Computed effects of mutations in a nanobody directed against a phage terminase small subunit

The target is the small subunit of a phage terminase, P27 family, from Peptoniphilaceae.

Target sequence: MAKLKKETRIKKFIEKLKSFCKDLSEDEETLAMALIEEIAFMKITMEDLKEEVNLNGVITEMTQGEYSISRENPALKSYNTTVQRYNASIKQLDEFLNKNTDINNDEEDRLKSFLVKK

Starting nanobody, the first parent sequence, numbered sequentially along the chain: QVQLQESGGGLVQAGSSLRLACAATGSTFSIRSMGWYRQAPGKQRGMVAIITRGGTTDYADSVKGRFTISRDNAKNTVYLQMNSLKPEDTATYYCHASLEILPFLIPDAEAYWGQGTQVTVSS

The predicted pose of the binder on its target:
């Protein structure tokens, strides 16, 4: 059974992340897009690496002439490294979005104004 | 600190609707996202729906079109309207709140959790 092409899966995740940027200006969204594209690539790469490890295990056999040796699946290390970078990049995007979310501050300020009067 | 109280669970027949509520108390000004996760016996806890303070929502594919998350800013409460319930929706539903907008995208992200409310859908 064929799964979606990698490019299509990346595009779908980019569109999801862009939905959280709807309140950004065009300039702010442009700055966020480079990070979003990087995150989406890492997300899909992580999914593929995880599938490889689940299918073939954390220990794999490597043929060495007429015999095999056991070794760690290289995809496991790549997965762990990619997860670390992905998590850091999501936190960077989250901090960028929090810094540029003025609506919540305005609501809080208006509420405080009402409470302080009288 | 933030405290979360869920309500609205119960036993219903397939095809029925339920509305879950989660009220947040404490330091609620800093909450940037809230939502619902669920866990069936023997399964891992999974995201069902989230809503950010700005109103952006995301849903698990298995519930899109049937569940709607919303919030009442005045009451610091989020709701999950669950329509067309299926036996596969049977789980403990947990309210979730975070100081971050995107914590649901990170495995093992820290968050505040409610105690859980049971939803059972019989066929």
């Amino acid at each position: 059974m064929a799964k979606l092409k990698k490019e299509t899966r990346i595009k779908k995740f980019i569109e999801k992340l862009k939905s959280f940027c709807k309140d950004l200006s065009e300039d702010e969204e442009t700055l966020a897009m480079a990070l979003i594209e990087e995150i989406a690539f890492m997300k899909i790469t992580m999914e593929d690496l995880k599938e490889e490890v689940n299918l073939n295990g954390v220990i794999t056999e490597m043929t060495q002439g007429e015999y095999s040796i056991s070794r760690e699946n290289p995809a496991l290390k790549s997965y762990n490294t990619t997860v670390q970078r992905y998590n850091a990049s999501i936190k960077q995007l989250d901090e960028f979005l929090n810094k540029n979310t003025d609506i919540n501050n305005d609501e809080e300020d208006r509420l405080k104004s009402f409470l302080v009067k009288k | 600190q933030v405290q979360l109280q869920e309500s609205g669970g119960g036993l219903v027949q397939a095809g029925s609707s339920l509305r879950l509520a989660c009220a947040a108390t404490g330091s609620t000004f800093s909450i940037r996202s809230m939502g619902w996760y669920r866990q069936a016996p023997g399964k891992q806890r999974g995201m069902v729906a989230i809503i950010t303070r700005g109103g952006t929502t995301d849903y698990a594919d298995s519930v899109k079109g049937r569940f709607t998350i919303s919030r009442d800013n005045a009451k610091n409460t989020v709701y999950l309207q669950m329509n067309s319930l299926k036996p596969e929706d049977t789980a403990t539903y947990y309210c979730h709140a975070s100081l971050e907008i995107l914590p649901f995208l990170i495995p093992d992200a820290e968050a505040y959790w409610g105690q859980g409310t049971q939803v059972t859908v019989s066929s």

Structures and outcomes alike were computed by a structure prediction model; no binding was measured.

1. The Glu100→His substitution was predicted to enhance affinity for the target, and it was carried into the parent sequence. Residue 100 lies in CDR3 of the binder, next to Asp94 of the target. In the starting nanobody, Glu100 packed against Asp94 although both side chains are acidic. In the variant, His100 still packed there and also formed a hydrogen bond to Asp94. Elsewhere, binder Ile106 lost its contact with target Lys91. The gain probably reflects the removal of a repulsion between like charges and its replacement by a polar contact.

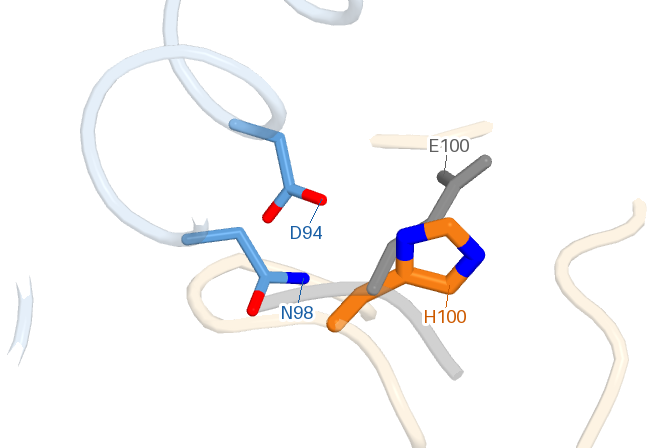
Close-up of Glu100→His, with the old side chain in gray, the new one in orange, and target residues Asp94 and Asn98 in blue. Dashes in these pictures mark polar contacts in a single prediction; the discussion ignores those that don't recur across predictions.

2. The variant carrying Ile101→Phe and Leu102→Trp was predicted to underperform the parent sequence, which was left unchanged. Both positions are in CDR3. In the parent, Ile101 lay against Phe20, Leu97 and Asn98 of the target, while Leu102 lay against Phe20, Leu93 and Leu97; the backbone of each residue also hydrogen-bonded to Asp94. For the variant, the model did not settle on a reliable placement of either aromatic residue, so its contacts cannot be described. One plausible reason is size, since both new side chains are bulkier than the aliphatic ones they replaced. The two mutations were not separated.

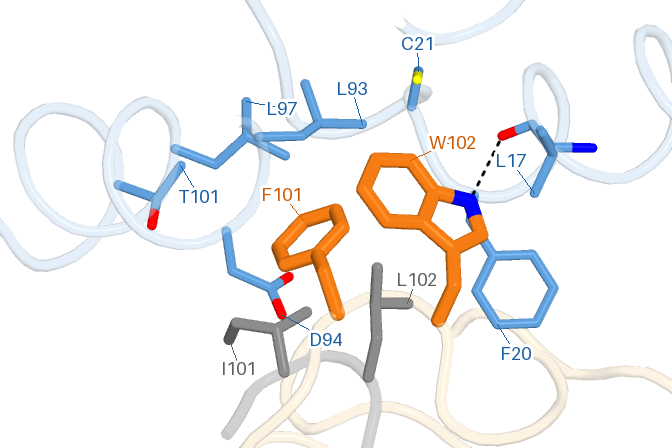
Close-up of Ile101→Phe and Leu102→Trp, with target residues Phe20, Leu93, Asp94 and Leu97 among those drawn.

3. With Ile101→Pro and Leu105→Asn in place, the target was predicted to be engaged far worse than by the parent sequence, and neither mutation was kept. Ile101 had the contacts described above. Leu105, also in CDR3, packed against target residues Phe13 and Ile90, both hydrophobic. Neither new residue was placed with confidence. Asn105 would bring a polar side chain to a greasy surface, which may have contributed, but the share of each mutation is unknown.

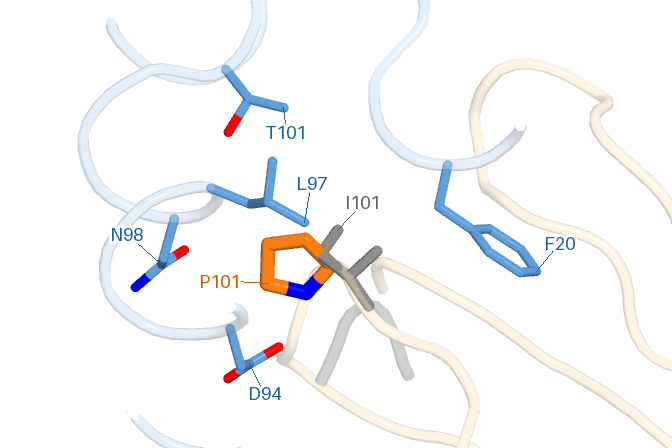
Close-up of Ile101→Pro, with target residues Phe20, Asp94, Leu97, Asn98 and Thr101 drawn.

4. The Ile101→Tyr and Pro107→His substitutions, made together, were predicted to reduce affinity for the target, so the parent sequence stood. Tyr101 preserved the backbone hydrogen bond to Asp94 and the packing on Leu97 and Asn98. It also packed on target Thr101 and hydrogen-bonded to it, but it no longer touched Phe20. At the far end of the CDR3 contact region, Pro107 had packed on target Asn87, whereas His107 made no lasting contact with the target. These gains and losses do not by themselves explain the result, and the pair was not tested apart.

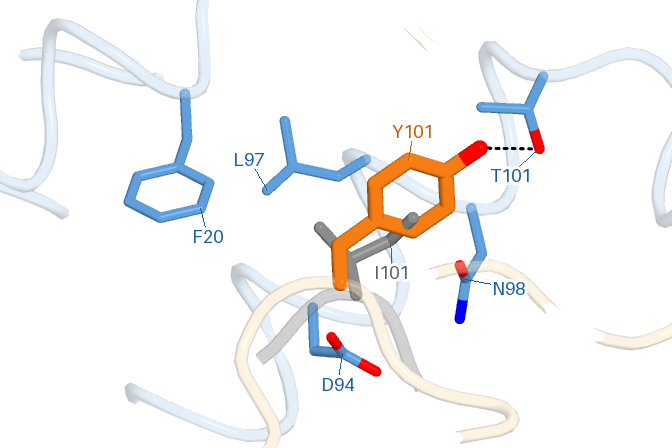
Close-up of Ile101→Tyr, with target residues Phe20, Asp94, Leu97, Asn98 and Thr101 drawn.

5. The variant carrying Arg32→Lys and Pro107→Val was predicted to outperform the parent sequence, and both mutations were carried forward. Arg32, in CDR1, had hydrogen-bonded to target Asn98 and packed on Asn98 and Ile103; Lys32 only grazed Asn98. Val107 likewise made only a marginal contact with Asn87, where Pro107 had packed. The binder also shifted on the target. Leu102 gained contact with Asp94, Pro103 with Phe20, and Phe104 with Phe13. In exchange, Ile101 lost Phe20, Leu105 lost Phe13, and Ile106 lost a contact with Asp94. Because the direct contacts of both mutated residues weakened, the improvement may stem from the resettled CDR3, though the contacts do not prove it.

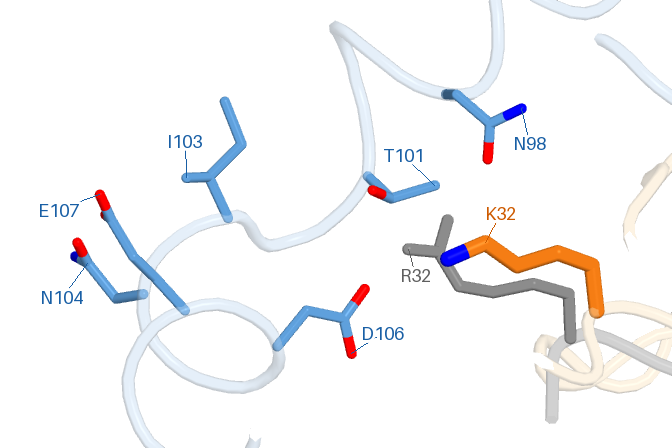
Close-up of Arg32→Lys, with target residues Asn98, Thr101, Ile103 and Asp106 among those drawn.

6. With Phe29→Thr, Thr52→Ile, Leu102→Phe and Val107→Lys in place, the target was predicted to be engaged far worse than by the parent sequence, which was retained. Phe29, in CDR1, had only brushed target Asp109, and Val107 had only brushed Asn87. Thr52, in CDR2, packed on Phe20. Leu102 was the most heavily engaged of the four, lying against Phe20, Ile90, Leu93, Asp94 and Leu97 with a backbone hydrogen bond to Asp94. None of the four replacements was positioned reliably. The larger Phe may fit poorly among the residues around Leu102, but with four simultaneous mutations the loss cannot be assigned.

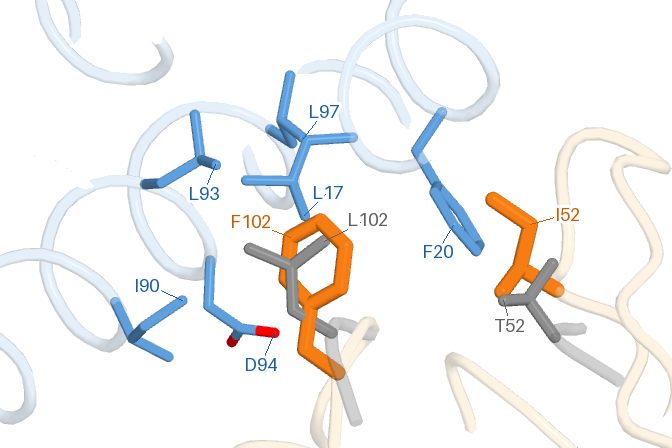
Close-up of Thr52→Ile and Leu102→Phe, with target residues Phe20, Ile90, Leu93, Asp94 and Leu97 among those drawn.

7. The Arg53→Lys, Asp58→Glu, Leu105→Phe and Ile106→Leu substitutions, made together, were predicted to enhance affinity for the target, and all four entered the parent sequence. The two CDR2 mutations preserved charge: Lys53 kept the salt bridge to target Asp106, and Glu58 kept its salt bridge to Lys16 along with packing on Lys16 and Phe20. In CDR3, Leu105 had packed on Asn87, Ile90 and Lys91, while Phe105 packed on Ile90, Lys91 and Asp94. Leu106 remained against Met46, Val83 and Tyr86 but gave up the contact with Asn87 and the backbone hydrogen bond to it. Phe104 gained contact with Ile90. The larger hydrophobic surface of Phe105 may have helped, although no single mutation was isolated.

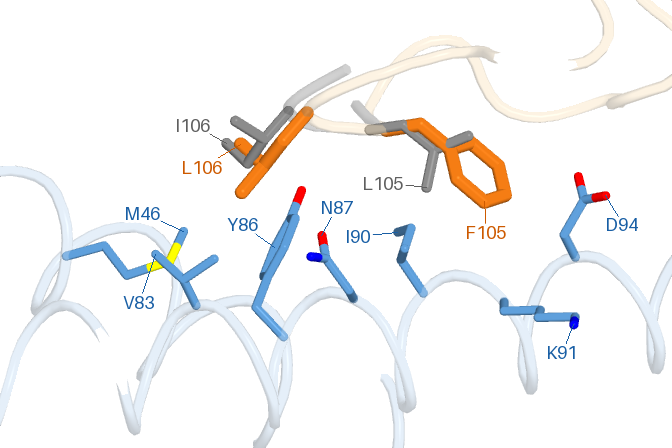
Close-up of Leu105→Phe and Ile106→Leu, with target residues Met46, Val83, Tyr86, Ile90 and Asp94 among those drawn.

8. The variant carrying Pro103→Lys was predicted to underperform the parent sequence, and the mutation was discarded. Pro103, in CDR3, had packed on target Phe20; Lys103 held no stable contact with the target. The binder shifted as well. Leu102 gained Leu17, and Phe105 gained Phe13 and Lys16, but Phe104 lost Phe13, Leu17 and its backbone hydrogen bond to Tyr86. A charged side chain is probably less suited than proline to the neighborhood of an aromatic residue such as Phe20.

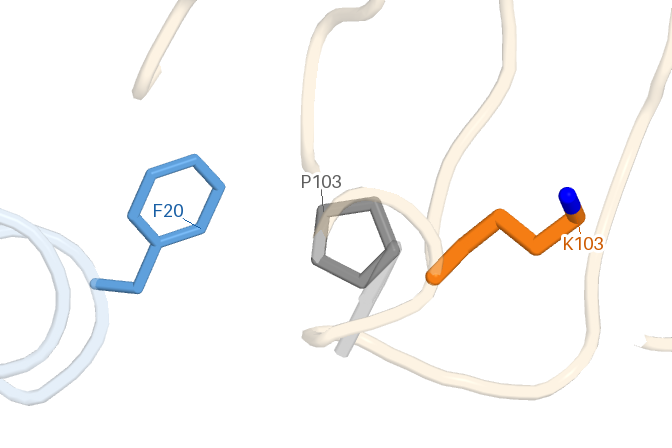
Close-up of Pro103→Lys, with target residue Phe20 drawn.

9. With Pro103→Val and Phe104→Leu in place, the target was predicted to be engaged better than by the parent sequence, and both mutations were kept. Val103, like Lys103 before it, lost the contact with Phe20. Leu104 merely skimmed Phe20, whereas Phe104 had packed on Phe13, Leu17, Phe20 and Ile90 and had hydrogen-bonded to Tyr86 through its backbone. The binder again shifted: Leu102 gained Leu17, and Phe105 gained Phe13 and Lys16 while losing Lys91 and Asp94. Glu58 lost its contact with Phe20. Phe105 thus took over part of the hydrophobic surface that Phe104 had covered. Similar gains accompanied Lys103, so they do not account for the improvement alone; the uncharged character of Val103 may also matter.

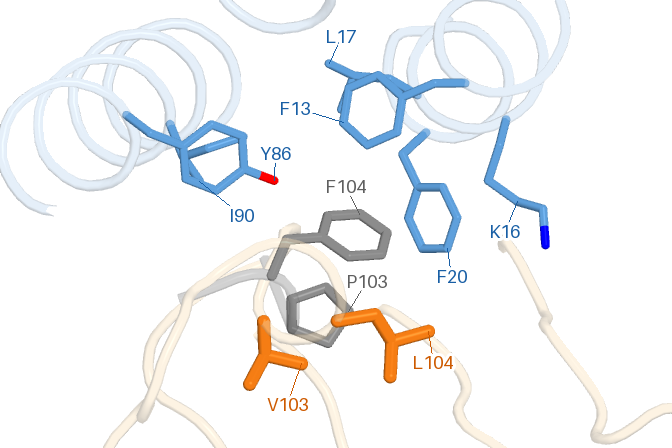
Close-up of Pro103→Val and Phe104→Leu, with target residues Phe13, Leu17, Phe20, Tyr86 and Ile90 among those drawn.

10. The Lys32→Tyr and Lys53→Tyr substitutions, made together, were predicted to reduce affinity for the target by a large margin, and the parent sequence was unchanged. Lys32 packed on target Asn98, while Lys53, after the preceding shift, had only a slight contact with Thr101. The model gave no dependable position for either tyrosine. The variant removed two positive charges from a region where Lys53 had earlier paired with target Asp106, which may have been costly. The two effects were not separated.

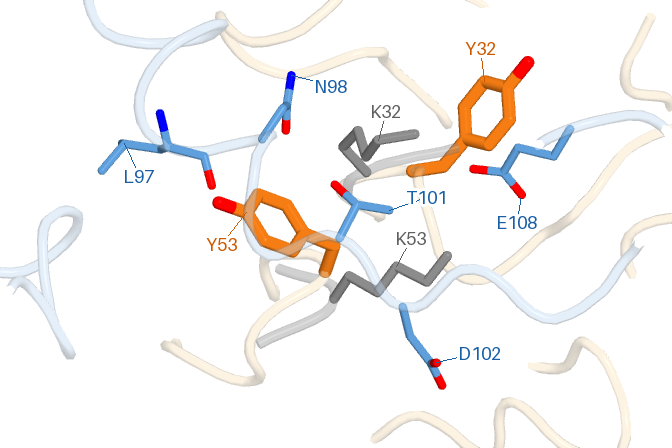
Close-up of Lys32→Tyr and Lys53→Tyr, with the variant laid onto the earlier design's pose and target residues Asn98 and Thr101 among those drawn.

11. The variant carrying Leu102→Lys was predicted to underperform the parent sequence by a wide margin, and Leu102 was restored. This leucine packed on Leu17, Phe20, Ile90, Leu93, Asp94 and Leu97 of the target, and its backbone hydrogen-bonded to Asp94. No trustworthy placement emerged for Lys102. As the only mutation, it ties the loss to this position. The likely cause is the introduction of a charged side chain into largely hydrophobic surroundings.

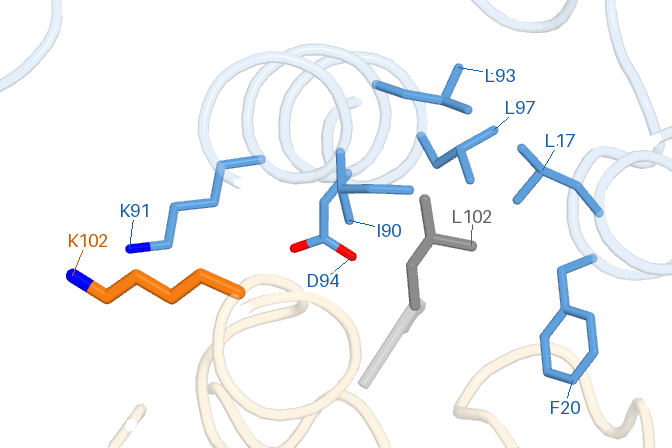
Close-up of Leu102→Lys, with the variant laid onto the earlier design's pose and target residues Leu17, Phe20, Ile90, Leu93 and Leu97 among those drawn.

12. With Phe29→Leu in place, the target was predicted to be engaged about as well as by the parent sequence, which kept its phenylalanine. Phe29 had no lasting contact with the target, and Leu29 made only a faint one with Asn105. A swap between two hydrophobic residues at the margin of the interface would be expected to matter little.

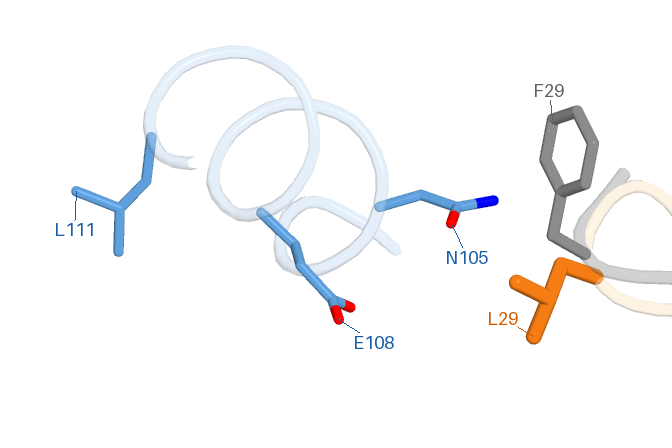
Close-up of Phe29→Leu, with target residues Asn105, Glu108 and Leu111 drawn.

13. The Phe29→Ile and Leu102→Val substitutions, made together, were predicted to reduce affinity for the target by a large margin, and neither was adopted. Residue 29 made no stable contact before or after. Val102 kept Leu17, Phe20 and Asp94, together with the backbone hydrogen bond to Asp94, but lost Ile90, Leu93 and Leu97. Glu58 gained packing on Phe20 and lost packing on Lys16. The shorter valine probably fills the hydrophobic site less completely, although the pairing with Ile29 leaves some doubt.

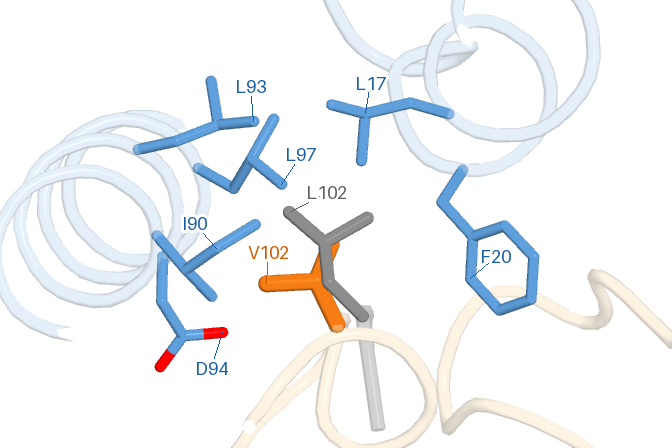
Close-up of Leu102→Val, with target residues Leu17, Phe20, Ile90, Leu93, Asp94 and Leu97 drawn.

14. The variant carrying Lys32→Arg was predicted to match the parent sequence in binding the target, and Lys32 was retained. Both side chains packed on Asn98, and Arg32 added a hydrogen bond to it. That extra bond brought no clear predicted benefit. The shared positive charge may explain why the two residues were interchangeable.

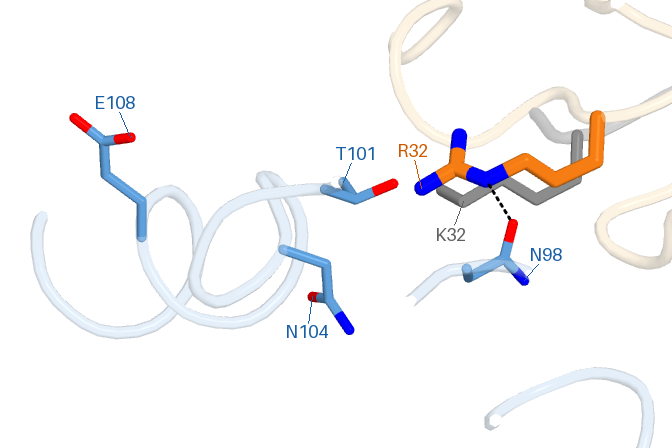
Close-up of Lys32→Arg, with target residues Asn98, Thr101, Asn104 and Glu108 drawn.

15. With Phe29→Ile, His100→Leu, Leu102→Ile and Leu104→Glu in place, the target was predicted to be engaged far worse than by the parent sequence, and none of the four was kept. His100 had hydrogen-bonded to Asp94, and Leu102 had its full set of hydrophobic contacts; Leu104 only touched the edge of Phe20, and Phe29 had no steady partner. All four new residues lacked a confident placement. A leucine side chain at position 100 cannot hydrogen-bond to Asp94, which may account for part of the loss, but the mutations were not tested singly.

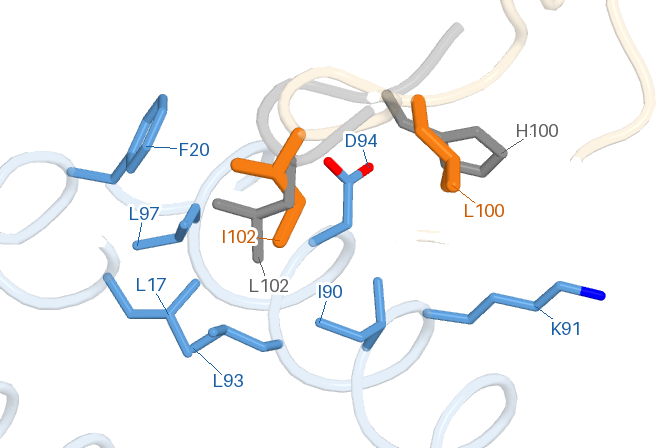
Close-up of His100→Leu and Leu102→Ile, with target residues Leu17, Phe20, Ile90, Leu93, Asp94 and Leu97 among those drawn.

The best design overall was the parent sequence established by Pro103→Val and Phe104→Leu. It was predicted to bind far better than the starting nanobody, from which it differs by Arg32→Lys, Arg53→Lys, Asp58→Glu, Glu100→His, Pro103→Val, Phe104→Leu, Leu105→Phe, Ile106→Leu and Pro107→Val.

Final nanobody: QVQLQESGGGLVQAGSSLRLACAATGSTFSIKSMGWYRQAPGKQRGMVAIITKGGTTEYADSVKGRFTISRDNAKNTVYLQMNSLKPEDTATYYCHASLHILVLFLVDAEAYWGQGTQVTVSS

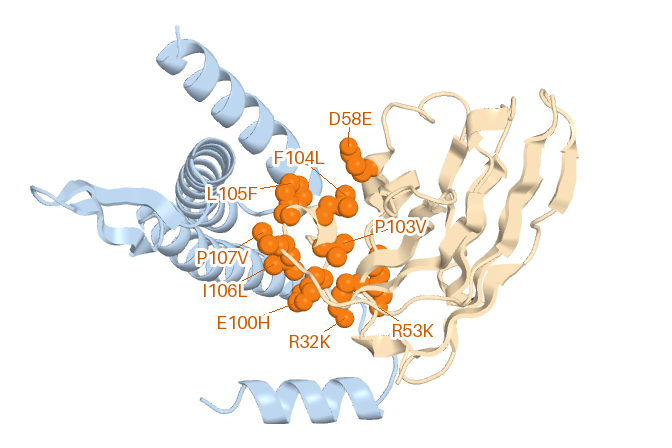
The whole final complex, with the target in pale blue, the binder in pale orange, and the side chains that differ from the start shown as orange spheres.

The predictions favor a binder whose CDR3 presents a hydrophobic core to the target, with polar and charged contacts around it. Leucine at position 102 is the clearest requirement. It sits among Leu17, Phe20, Ile90, Leu93 and Leu97, and lysine alone was predicted to be very damaging there. Valine, isoleucine, phenylalanine and tryptophan also appeared only in weaker variants, though always with other mutations. Position 105 favors a large hydrophobic side chain: phenylalanine covers Phe13, Leu17, Phe20 and Ile90 in the final model, while asparagine appeared only in a much weaker pair. Isoleucine at 101 is best retained, since phenylalanine, proline and tyrosine all accompanied losses, again in combinations.

Near Asp94, position 100 favors histidine over glutamate, a preference shown by a single mutation. At the edges, an acidic residue at 58 suits Lys16, and either lysine or arginine serves at 32, next to Asn98. A basic residue at 53 also seems prudent, although tyrosine there was tested only alongside Tyr32. Thr52 and Thr56 lie against Phe20 in the final model and offer no clear reason for change. Position 103 disfavors lysine, whereas valine was accepted together with Leu104. Leucine at 106 and valine at 107 belong to the final hydrophobic surface, but their separate contributions are unknown. Position 29 tolerates leucine and offers little to gain. Above all, the predictions advise against placing charge in the hydrophobic center or acidic groups beside Asp94.